Biochemist: This site on acyl-coenzyme A thioesterase 13 from Bemisia tabaci mixes greasy helical side chains with charged ones, beside a loop offering backbone hydrogen bonds. How does a minibinder cover the grease while satisfying the polar groups?

The target is MSLQLVRTLLKHSVELGGFGKVLDKVSIVSVDHGKIVAEMKVGAEHLNVYNTLHGGLIATIVDVIPSLGHFTHPNGARGGSSATTNLDISYLNSAKVGDEIVITANTVKAGKTLAFLEAKITEKTSGKVIATATHIKFVKD

The starting binder is SEAERFLADIKEMAKELAEEEKKNDDRKGFYKFVLRILLSILKKYGGKGDDNEDVREIERMIEEILQ

This is the structural model for those sequences.
């Protein structure tokens, strides 16, 4: 249920036709008690003007994907909604068309008011770290 | 079809989450939030075609929970 649920939530966000559509090539690989692994192959639509993976898309990924993982934590998302209050992203290496990226995220602390999440994006073949992030969200009970 | 399978998956999840909402006092808000999303999906896709009484029953079940 948890993996199927998370896949359904992502698909719904994409199909709403709003900003979530930028994640339509992301696949959820696994979820486990606040942990989530996702993948995406970098396509031409994901690039900035320098032909590397767009930093704004990386920000969207580390905003959305860890939040889906948080839903699977036993103490996660008790009120059903939340708002990101902080994203702190380190952009460490570039990725290019054809690269496959792996997104790993974890719920570090699922508090009643604040949740603390972390994420890392790596290139699948080399293990090169593309970005790391910390993510803080306000959790409505 | 793929659309029929997707709708069947949504119906099954809605029934399971409604049951969990009844049993789990700690996470009622979470289950209601997800049920609201599933209701939106059912209303968008489950109303097409002629005989959708099983969809209507699930929608009413969800709506009662969400009151």
């Amino acid at each position: 249920m948890s993996l199927q649920l998370v896949r359904t939530l992502l698909k719904h966000s994409v199909e709403l036709g709003g900003f979530g559509k930028v994640l339509d090539k992301v696949s959820i690989v696994s979820v486990d008690h606040g942990k989530i692994v996702a993948e995406m192959k970098v396509g031409a639509e994901h690039l900035n003007v320098y032909n590397t993976l767009h930093g704004g898309l990386i920000a969207t990924i580390v905003d959305v994907i860890p939040s889906l993982g948080h839903f699977t934590h036993p103490n996660g998302a008790r009120g059903g909604s939340s708002a990101t209050t902080n994203l702190d992203i380190s952009y460490l290496n570039s990725a290019k068309v054809g690269d496959e990226i792996v997104i790993t995220a974890n719920t570090v602390k699922a508090g009643k008011t604040l949740a603390f999440l972390e994420a890392k994006i790596t290139e699948k073949t080399s293990g090169k770290v593309i970005a790391t992030a910390t993510h803080i969200k306000f959790v409505k009970d | 079809s793929e659309a029929e399978r997707f709708l069947a998956d949504i119906k099954e999840m809605a029934k399971e989450l409604a049951e969990e909402e009844k049993k789990n006092d700690d996470r009622k808000g979470f289950y209601k939030f997800v049920l609201r999303i599933l209701l939106s999906i059912l209303k968008k896709y489950g109303g097409k075609g002629d005989d959708n009484e099983d969809v209507r029953e699930i929608e009413r079940m969800i709506e009662e929970i969400l009151q």

Structural biologist: All structures and outcomes here are computed, not measured, so real binding may differ. Initially, the binder's first two helices lie against a target helix bearing Leu5, Leu9 and His12. Its second helix and the preceding loop also meet the target stretch from Phe71 to Gly80.

Biochemist: How does a candidate with the binder edits Asp9→Gln + Ile37→Leu compare with the start?

Structural biologist: It probably underperforms. Binder Asp9 only grazes target Gln4, while Ile37 rests against target Leu9 and His12. Leucine branches differently and might fit less well, but the candidate has no reliable pose and neither edit is isolated. The start remains the working design.

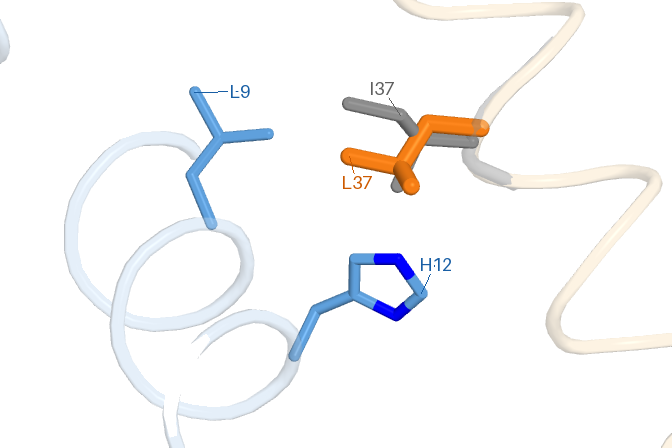
Ile37→Leu overlaid on the earlier pose, with the old side chain gray, the new one orange, and target Leu9 and His12 blue. In every panel, a dashed line is a polar contact in that particular model; the text follows the consensus of the predictions, so the two can differ.

Biochemist: Is Phe6→Trp a good or bad idea for binding?

Structural biologist: Neither, really: predicted binding holds about steady. Phe6, in the binder's first helix, leans on target Lys11. Either aromatic ring could plausibly cover the lysine's hydrocarbon stem, though tryptophan's placement is uncertain. Phe6 stays.

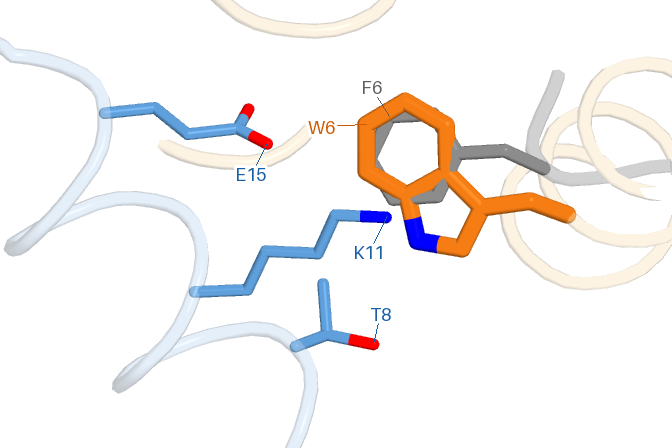
Phe6→Trp beside target Thr8, Lys11 and Glu15.

Biochemist: Does Phe6→Leu + Phe33→Leu reduce binding?

Structural biologist: Yes, it is predicted to, so both rings stay. Binder Phe6 meets target Lys11, and Phe33, in the second helix, covers target Phe71 and Gly80. Smaller leucines may cover those surfaces poorly, but I have no dependable pose and cannot separate the edits.

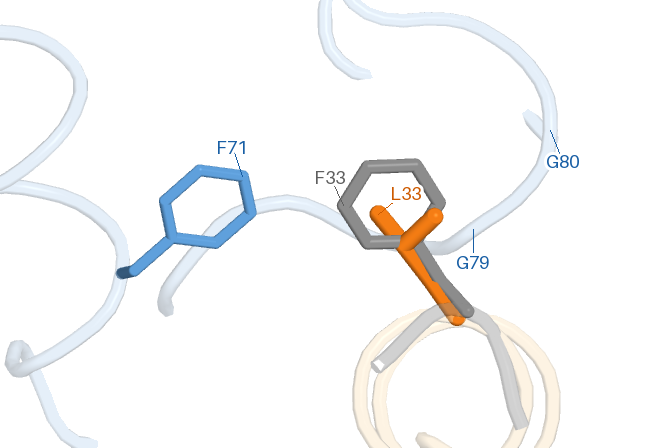
Phe33→Leu near target Phe71, Gly79 and Gly80.

Biochemist: Would Ile10→Gln + Asp26→Arg bind any differently?

Structural biologist: Yes, more weakly in the prediction, so the pair is dropped. Binder Ile10 just brushes target Thr8, while Asp26, in the binder's loop, forms a salt bridge with target Arg78. One edit makes a hydrophobic position polar and the other reverses a charge. Either could matter, and the new geometry is unresolved.

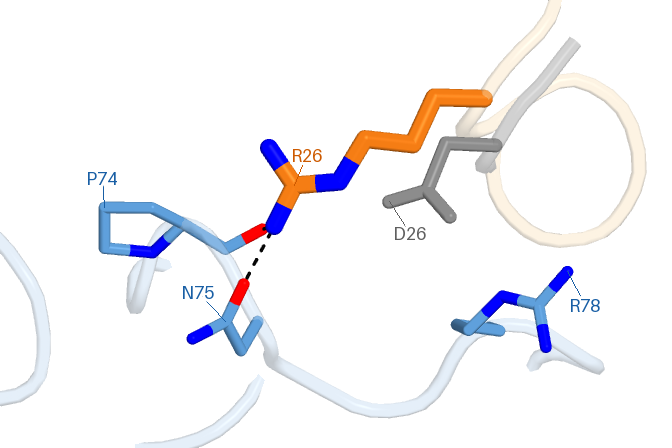
Asp26→Arg with target Pro74, Asn75 and Arg78.

Biochemist: What would you expect Phe30→Tyr + Ile41→Leu to do to binding?

Structural biologist: Nothing much, going by the prediction, and neither is kept. On the binder's second helix, Phe30 contacts target Phe71, Ala77 and Arg78, with a backbone-to-backbone hydrogen bond to Arg78. Binder Ile41 touches target His12. Both edits are conservative, which might explain the tolerance, though their contacts are uncertain.

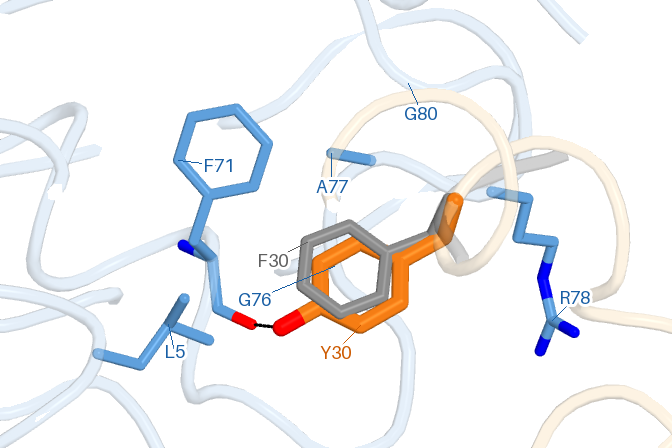
Phe30→Tyr among target Phe71, Ala77 and Arg78.

Biochemist: How does Phe30→Met + Ile41→Met compare with the working design?

Structural biologist: It probably outperforms it, and becomes the working design. Binder Met30 keeps target Ala77, Arg78 and the backbone hydrogen bond, trading Phe71 for Met1. Binder Met41 reaches target Thr8 and Lys11 as well as His12. Elsewhere, binder Leu17 settles against target Leu5, while target Glu15 gains a salt bridge from Lys44 and a hydrogen bond from Tyr45. Flexible methionines may let the helices seat better, but the credit belongs to the pair.

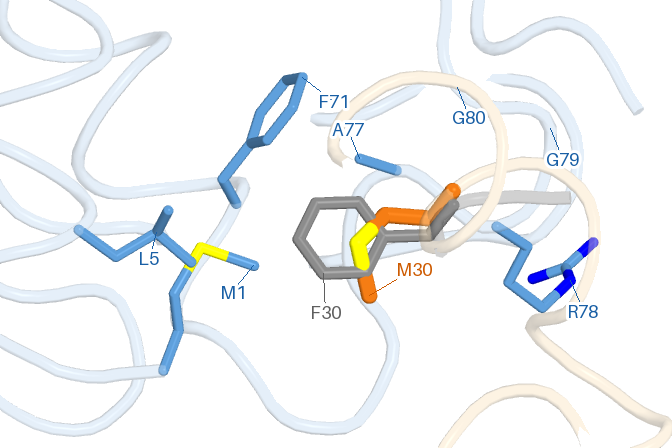
Phe30→Met with target Met1, Phe71, Ala77 and Arg78.

Biochemist: Leu38→Ala + Lys44→Tyr: good idea or bad?

Structural biologist: Bad; predicted binding drops sharply, and both are discarded. Binder Leu38 only skims target Leu5 and Thr8, but Lys44 pairs with target Glu15. Tyrosine cannot supply that charge, and alanine may leave a hollow within the binder. Without a trustworthy pose, either explanation is tentative.

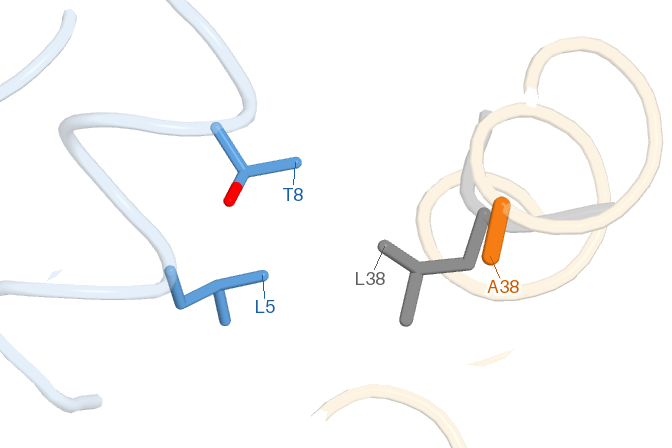
Leu38→Ala overlaid on the earlier pose, near target Leu5 and Thr8.

Biochemist: Does Gly29→Ala reduce binding?

Structural biologist: Yes, greatly, according to the prediction. Gly29, early in the binder's second helix, lightly touches target Arg78, Gly79 and Gly80. No clear pose emerges with alanine, but I suspect that even a methyl group obstructs the approach to this loop. Glycine stays.

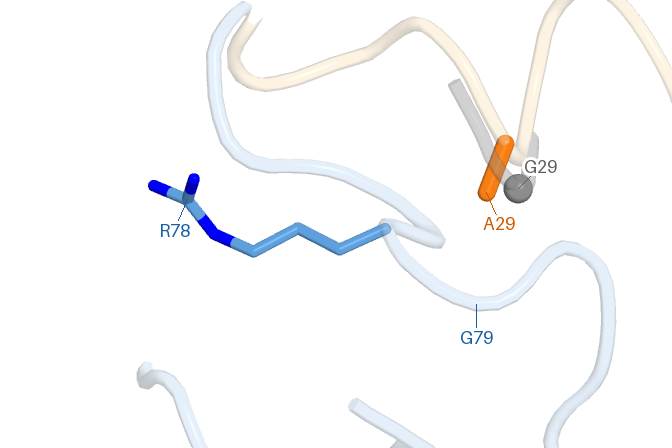
Gly29→Ala beside target Arg78 and Gly79.

Biochemist: Would Met30→Trp + Phe33→Asn change how well it binds?

Structural biologist: Yes, it is expected to bind far more weakly, so neither carries forward. Binder Met30 fits against target Ala77 and Arg78, and Phe33 against target Phe71 and Gly80. Tryptophan might crowd the loop while asparagine gives up hydrophobic cover, although neither can be placed reliably.

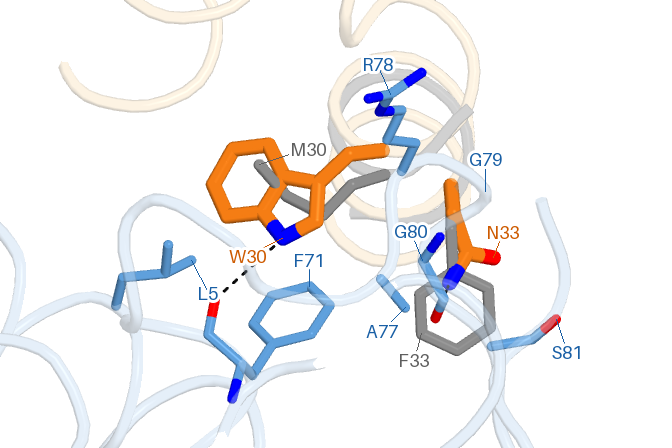
Met30→Trp + Phe33→Asn with target Phe71, Ala77, Arg78 and Gly80.

Biochemist: What should Arg27→Phe + Tyr45→His do to binding, if anything?

Structural biologist: The pair is predicted to weaken it severely. Binder Arg27 hydrogen-bonds to the target backbone at Phe71, His73 and Gly76, which a phenylalanine side chain cannot do. Binder Tyr45 lies against target Lys11 and Glu15 and hydrogen-bonds to the latter; histidine may be too short. The new arrangement is uncertain, and the working design stands.

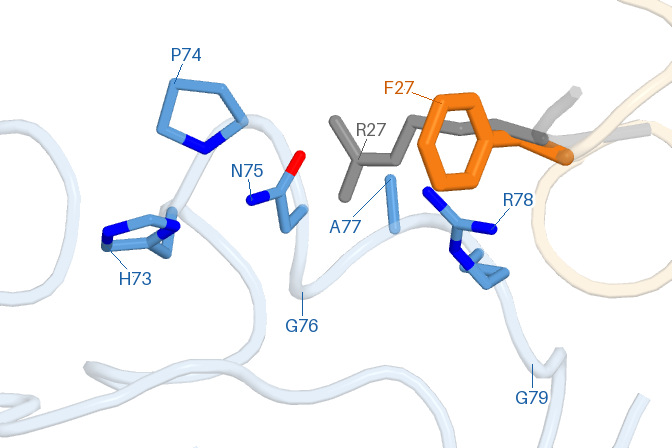
Arg27→Phe along the target loop from His73 to Gly79.

Biochemist: How does Asp26→Arg alone compare with the working design?

Structural biologist: It is predicted to outperform it, and is kept. The salt bridge to target Arg78 goes, leaving like charges close together, but binder Arg26 hydrogen-bonds to target Asn75 and binder Arg27 now rests on target Pro74. Those loop contacts may outweigh the repulsion. This casts suspicion on Ile10→Gln in the earlier pair, though the surrounding sequence has also changed.

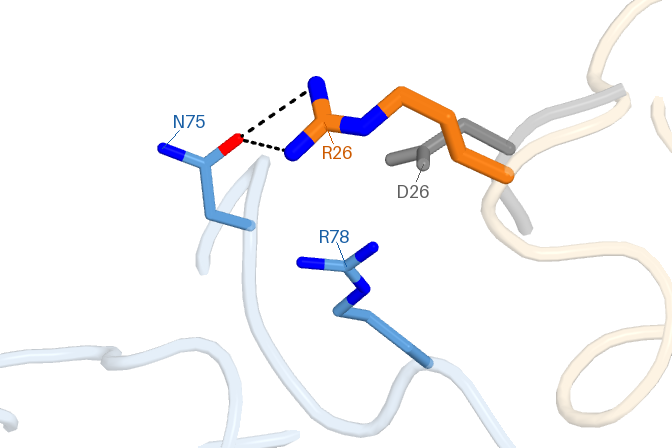
Asp26→Arg beside target Asn75 and Arg78.

Biochemist: Is Lys28→Leu a good or bad idea?

Structural biologist: Bad; computed affinity falls steeply, so lysine stays. Binder Lys28 hardly meets target Arg78, and the candidate has no convincing pose. The contacts do not explain this loss.

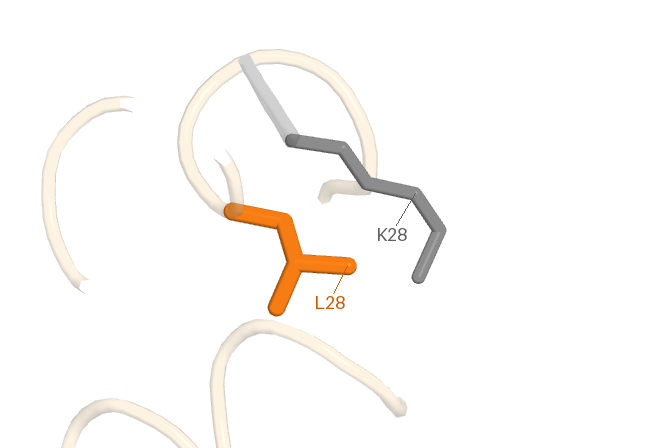
Lys28→Leu overlaid on the earlier pose, with no target residue close enough to draw.

Biochemist: Does Lys44→Arg + Tyr45→Leu reduce binding?

Structural biologist: Yes, the predicted loss is large, and neither is kept. Binder Arg44 preserves the salt bridge to target Glu15. Leu45, however, finds no steady partner, whereas tyrosine touches target Lys11 and hydrogen-bonds to Glu15. Binder Arg27 also loses a hydrogen bond to the backbone of target Pro74. Losing tyrosine seems the likelier cause, but that edit is not isolated.

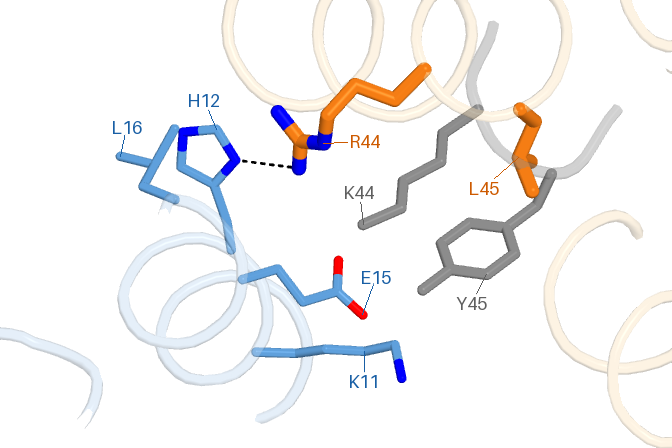
Lys44→Arg + Tyr45→Leu with target Lys11, His12, Glu15 and Leu16.

Biochemist: Would Phe33→Pro + Ile37→Thr bind any differently?

Structural biologist: Yes, far more weakly by prediction, so both are rejected. Binder Phe33 and Ile37 together cover target Phe71, Gly80, Leu9 and His12. Proline removes the aromatic ring and can disrupt a helix, while threonine brings a hydroxyl to a greasy patch. Both are plausible causes, with no firm pose to distinguish them.

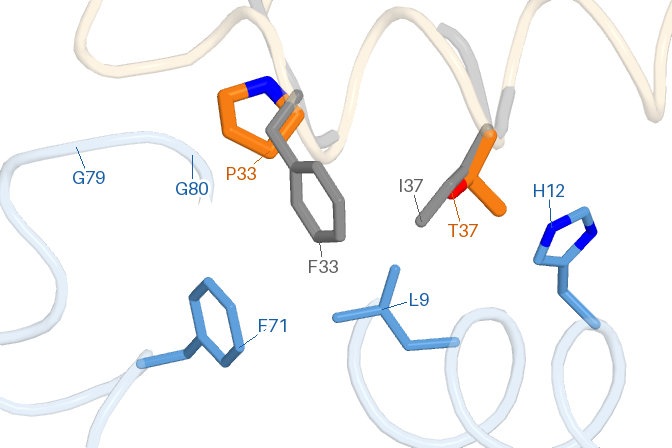
Phe33→Pro + Ile37→Thr overlaid on the earlier pose, near target Leu9, His12, Phe71 and Gly80.

Biochemist: What do you expect Leu38→Ile to do to binding?

Structural biologist: The edit is predicted to strengthen it, and joins the working design. Either side chain only grazes target Leu5 and Thr8, and binder Arg27 even loses its hydrogen bond to the backbone of target Pro74. The contacts do not account for the gain; better packing inside the binder is one guess.

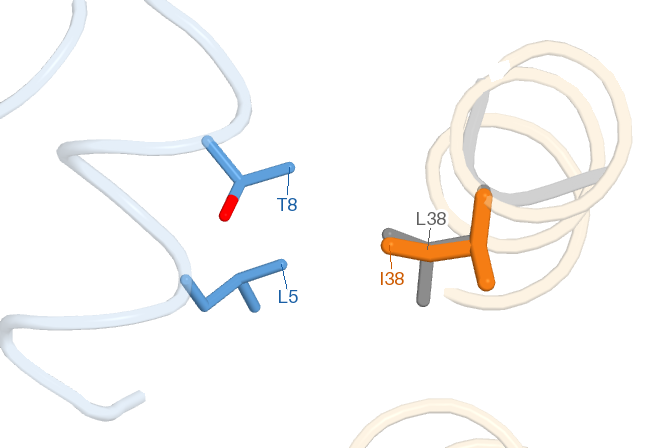
Leu38→Ile near target Leu5 and Thr8.

Biochemist: How does Met13→Asn + Lys28→Leu compare?

Structural biologist: It probably falls far below the working design, which stands. Met13, on the binder's first helix, spans target Gln4, Leu5 and Thr8, while binder Lys28 now has no steady target contact. Short, polar asparagine might lose that coverage, but the pose is uncertain, and Lys28→Leu alone already brings a large predicted loss.

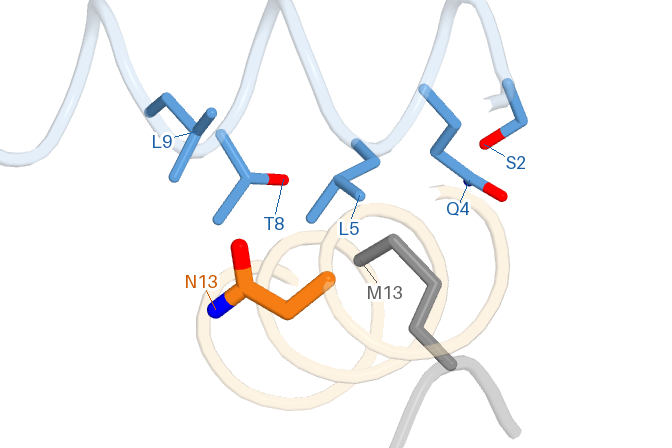
Met13→Asn overlaid on the earlier pose, beside target Gln4, Leu5 and Thr8.

Biochemist: Val34→Ile + Ile37→Val: good idea or bad?

Structural biologist: Good; predicted affinity rises, and both are kept. Binder Val34 contacts target Leu5 and Leu9, whereas Ile34 contacts just Leu5. Binder Val37 retains target Leu9 and His12. Adding a carbon at one position and removing one a turn away may improve the fit, though neither edit can be credited alone.

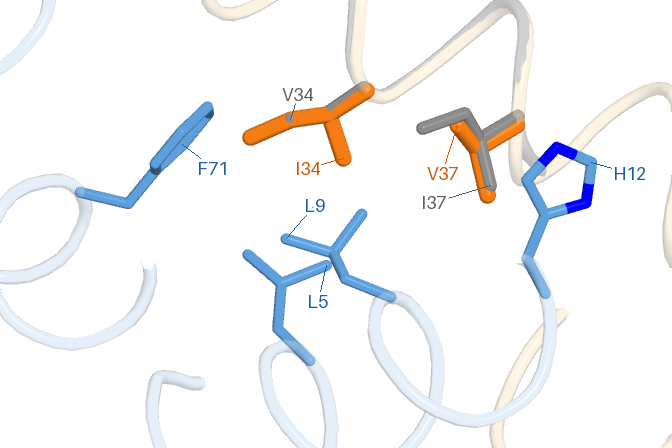
Val34→Ile + Ile37→Val with target Leu5, Leu9, His12 and Phe71.

Biochemist: Which design comes out best overall?

Structural biologist: That one, carrying Asp26→Arg + Phe30→Met + Val34→Ile + Ile37→Val + Leu38→Ile + Ile41→Met. It is predicted to bind far better than the start, with a confidently modelled interface.

Its sequence is SEAERFLADIKEMAKELAEEEKKNDRRKGMYKFILRVILSMLKKYGGKGDDNEDVREIERMIEEILQ

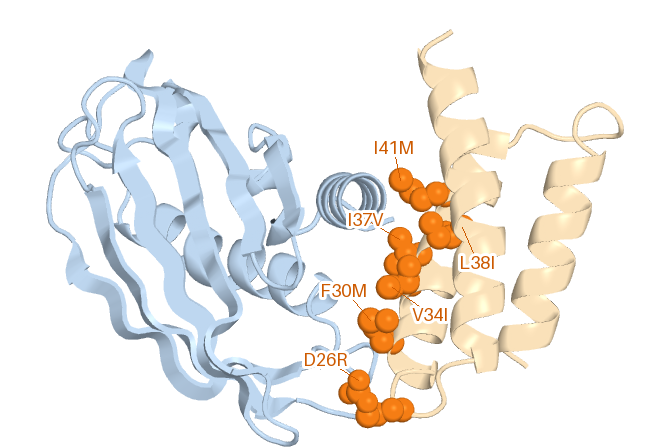
The whole final complex, with the target pale blue, the binder pale orange, and side chains that differ from the start as orange spheres.

Biochemist: So what does this target want from a binder?

Structural biologist: The predictions favor a hydrophobic center whose shape matters. Binder Met13, Leu17 and Ile34 cover target Leu5, Val37 meets target Leu9 and His12, and aromatic Phe33 covers target Phe71 and Gly80. Flexible methionines are favored together at binder positions 30 and 41, the first against the target loop and the second across target Thr8, Lys11 and His12. Isoleucine is preferred to leucine at binder position 38, despite little target contact.

At the edges, they favor long side chains that donate hydrogen bonds. Binder Arg26 and Arg27 engage the target loop, largely through its backbone, while positively charged Lys44 and Tyr45 hold target Glu15.

They argue against enlarging binder Gly29 or putting leucine at 28, so sparse contact does not make a position free to change. Less certainly, because those edits come in pairs, they discourage putting polar residues or proline in the center, removing the ring at binder position 33, and giving up the bonds made by Arg27, Lys44 and Tyr45.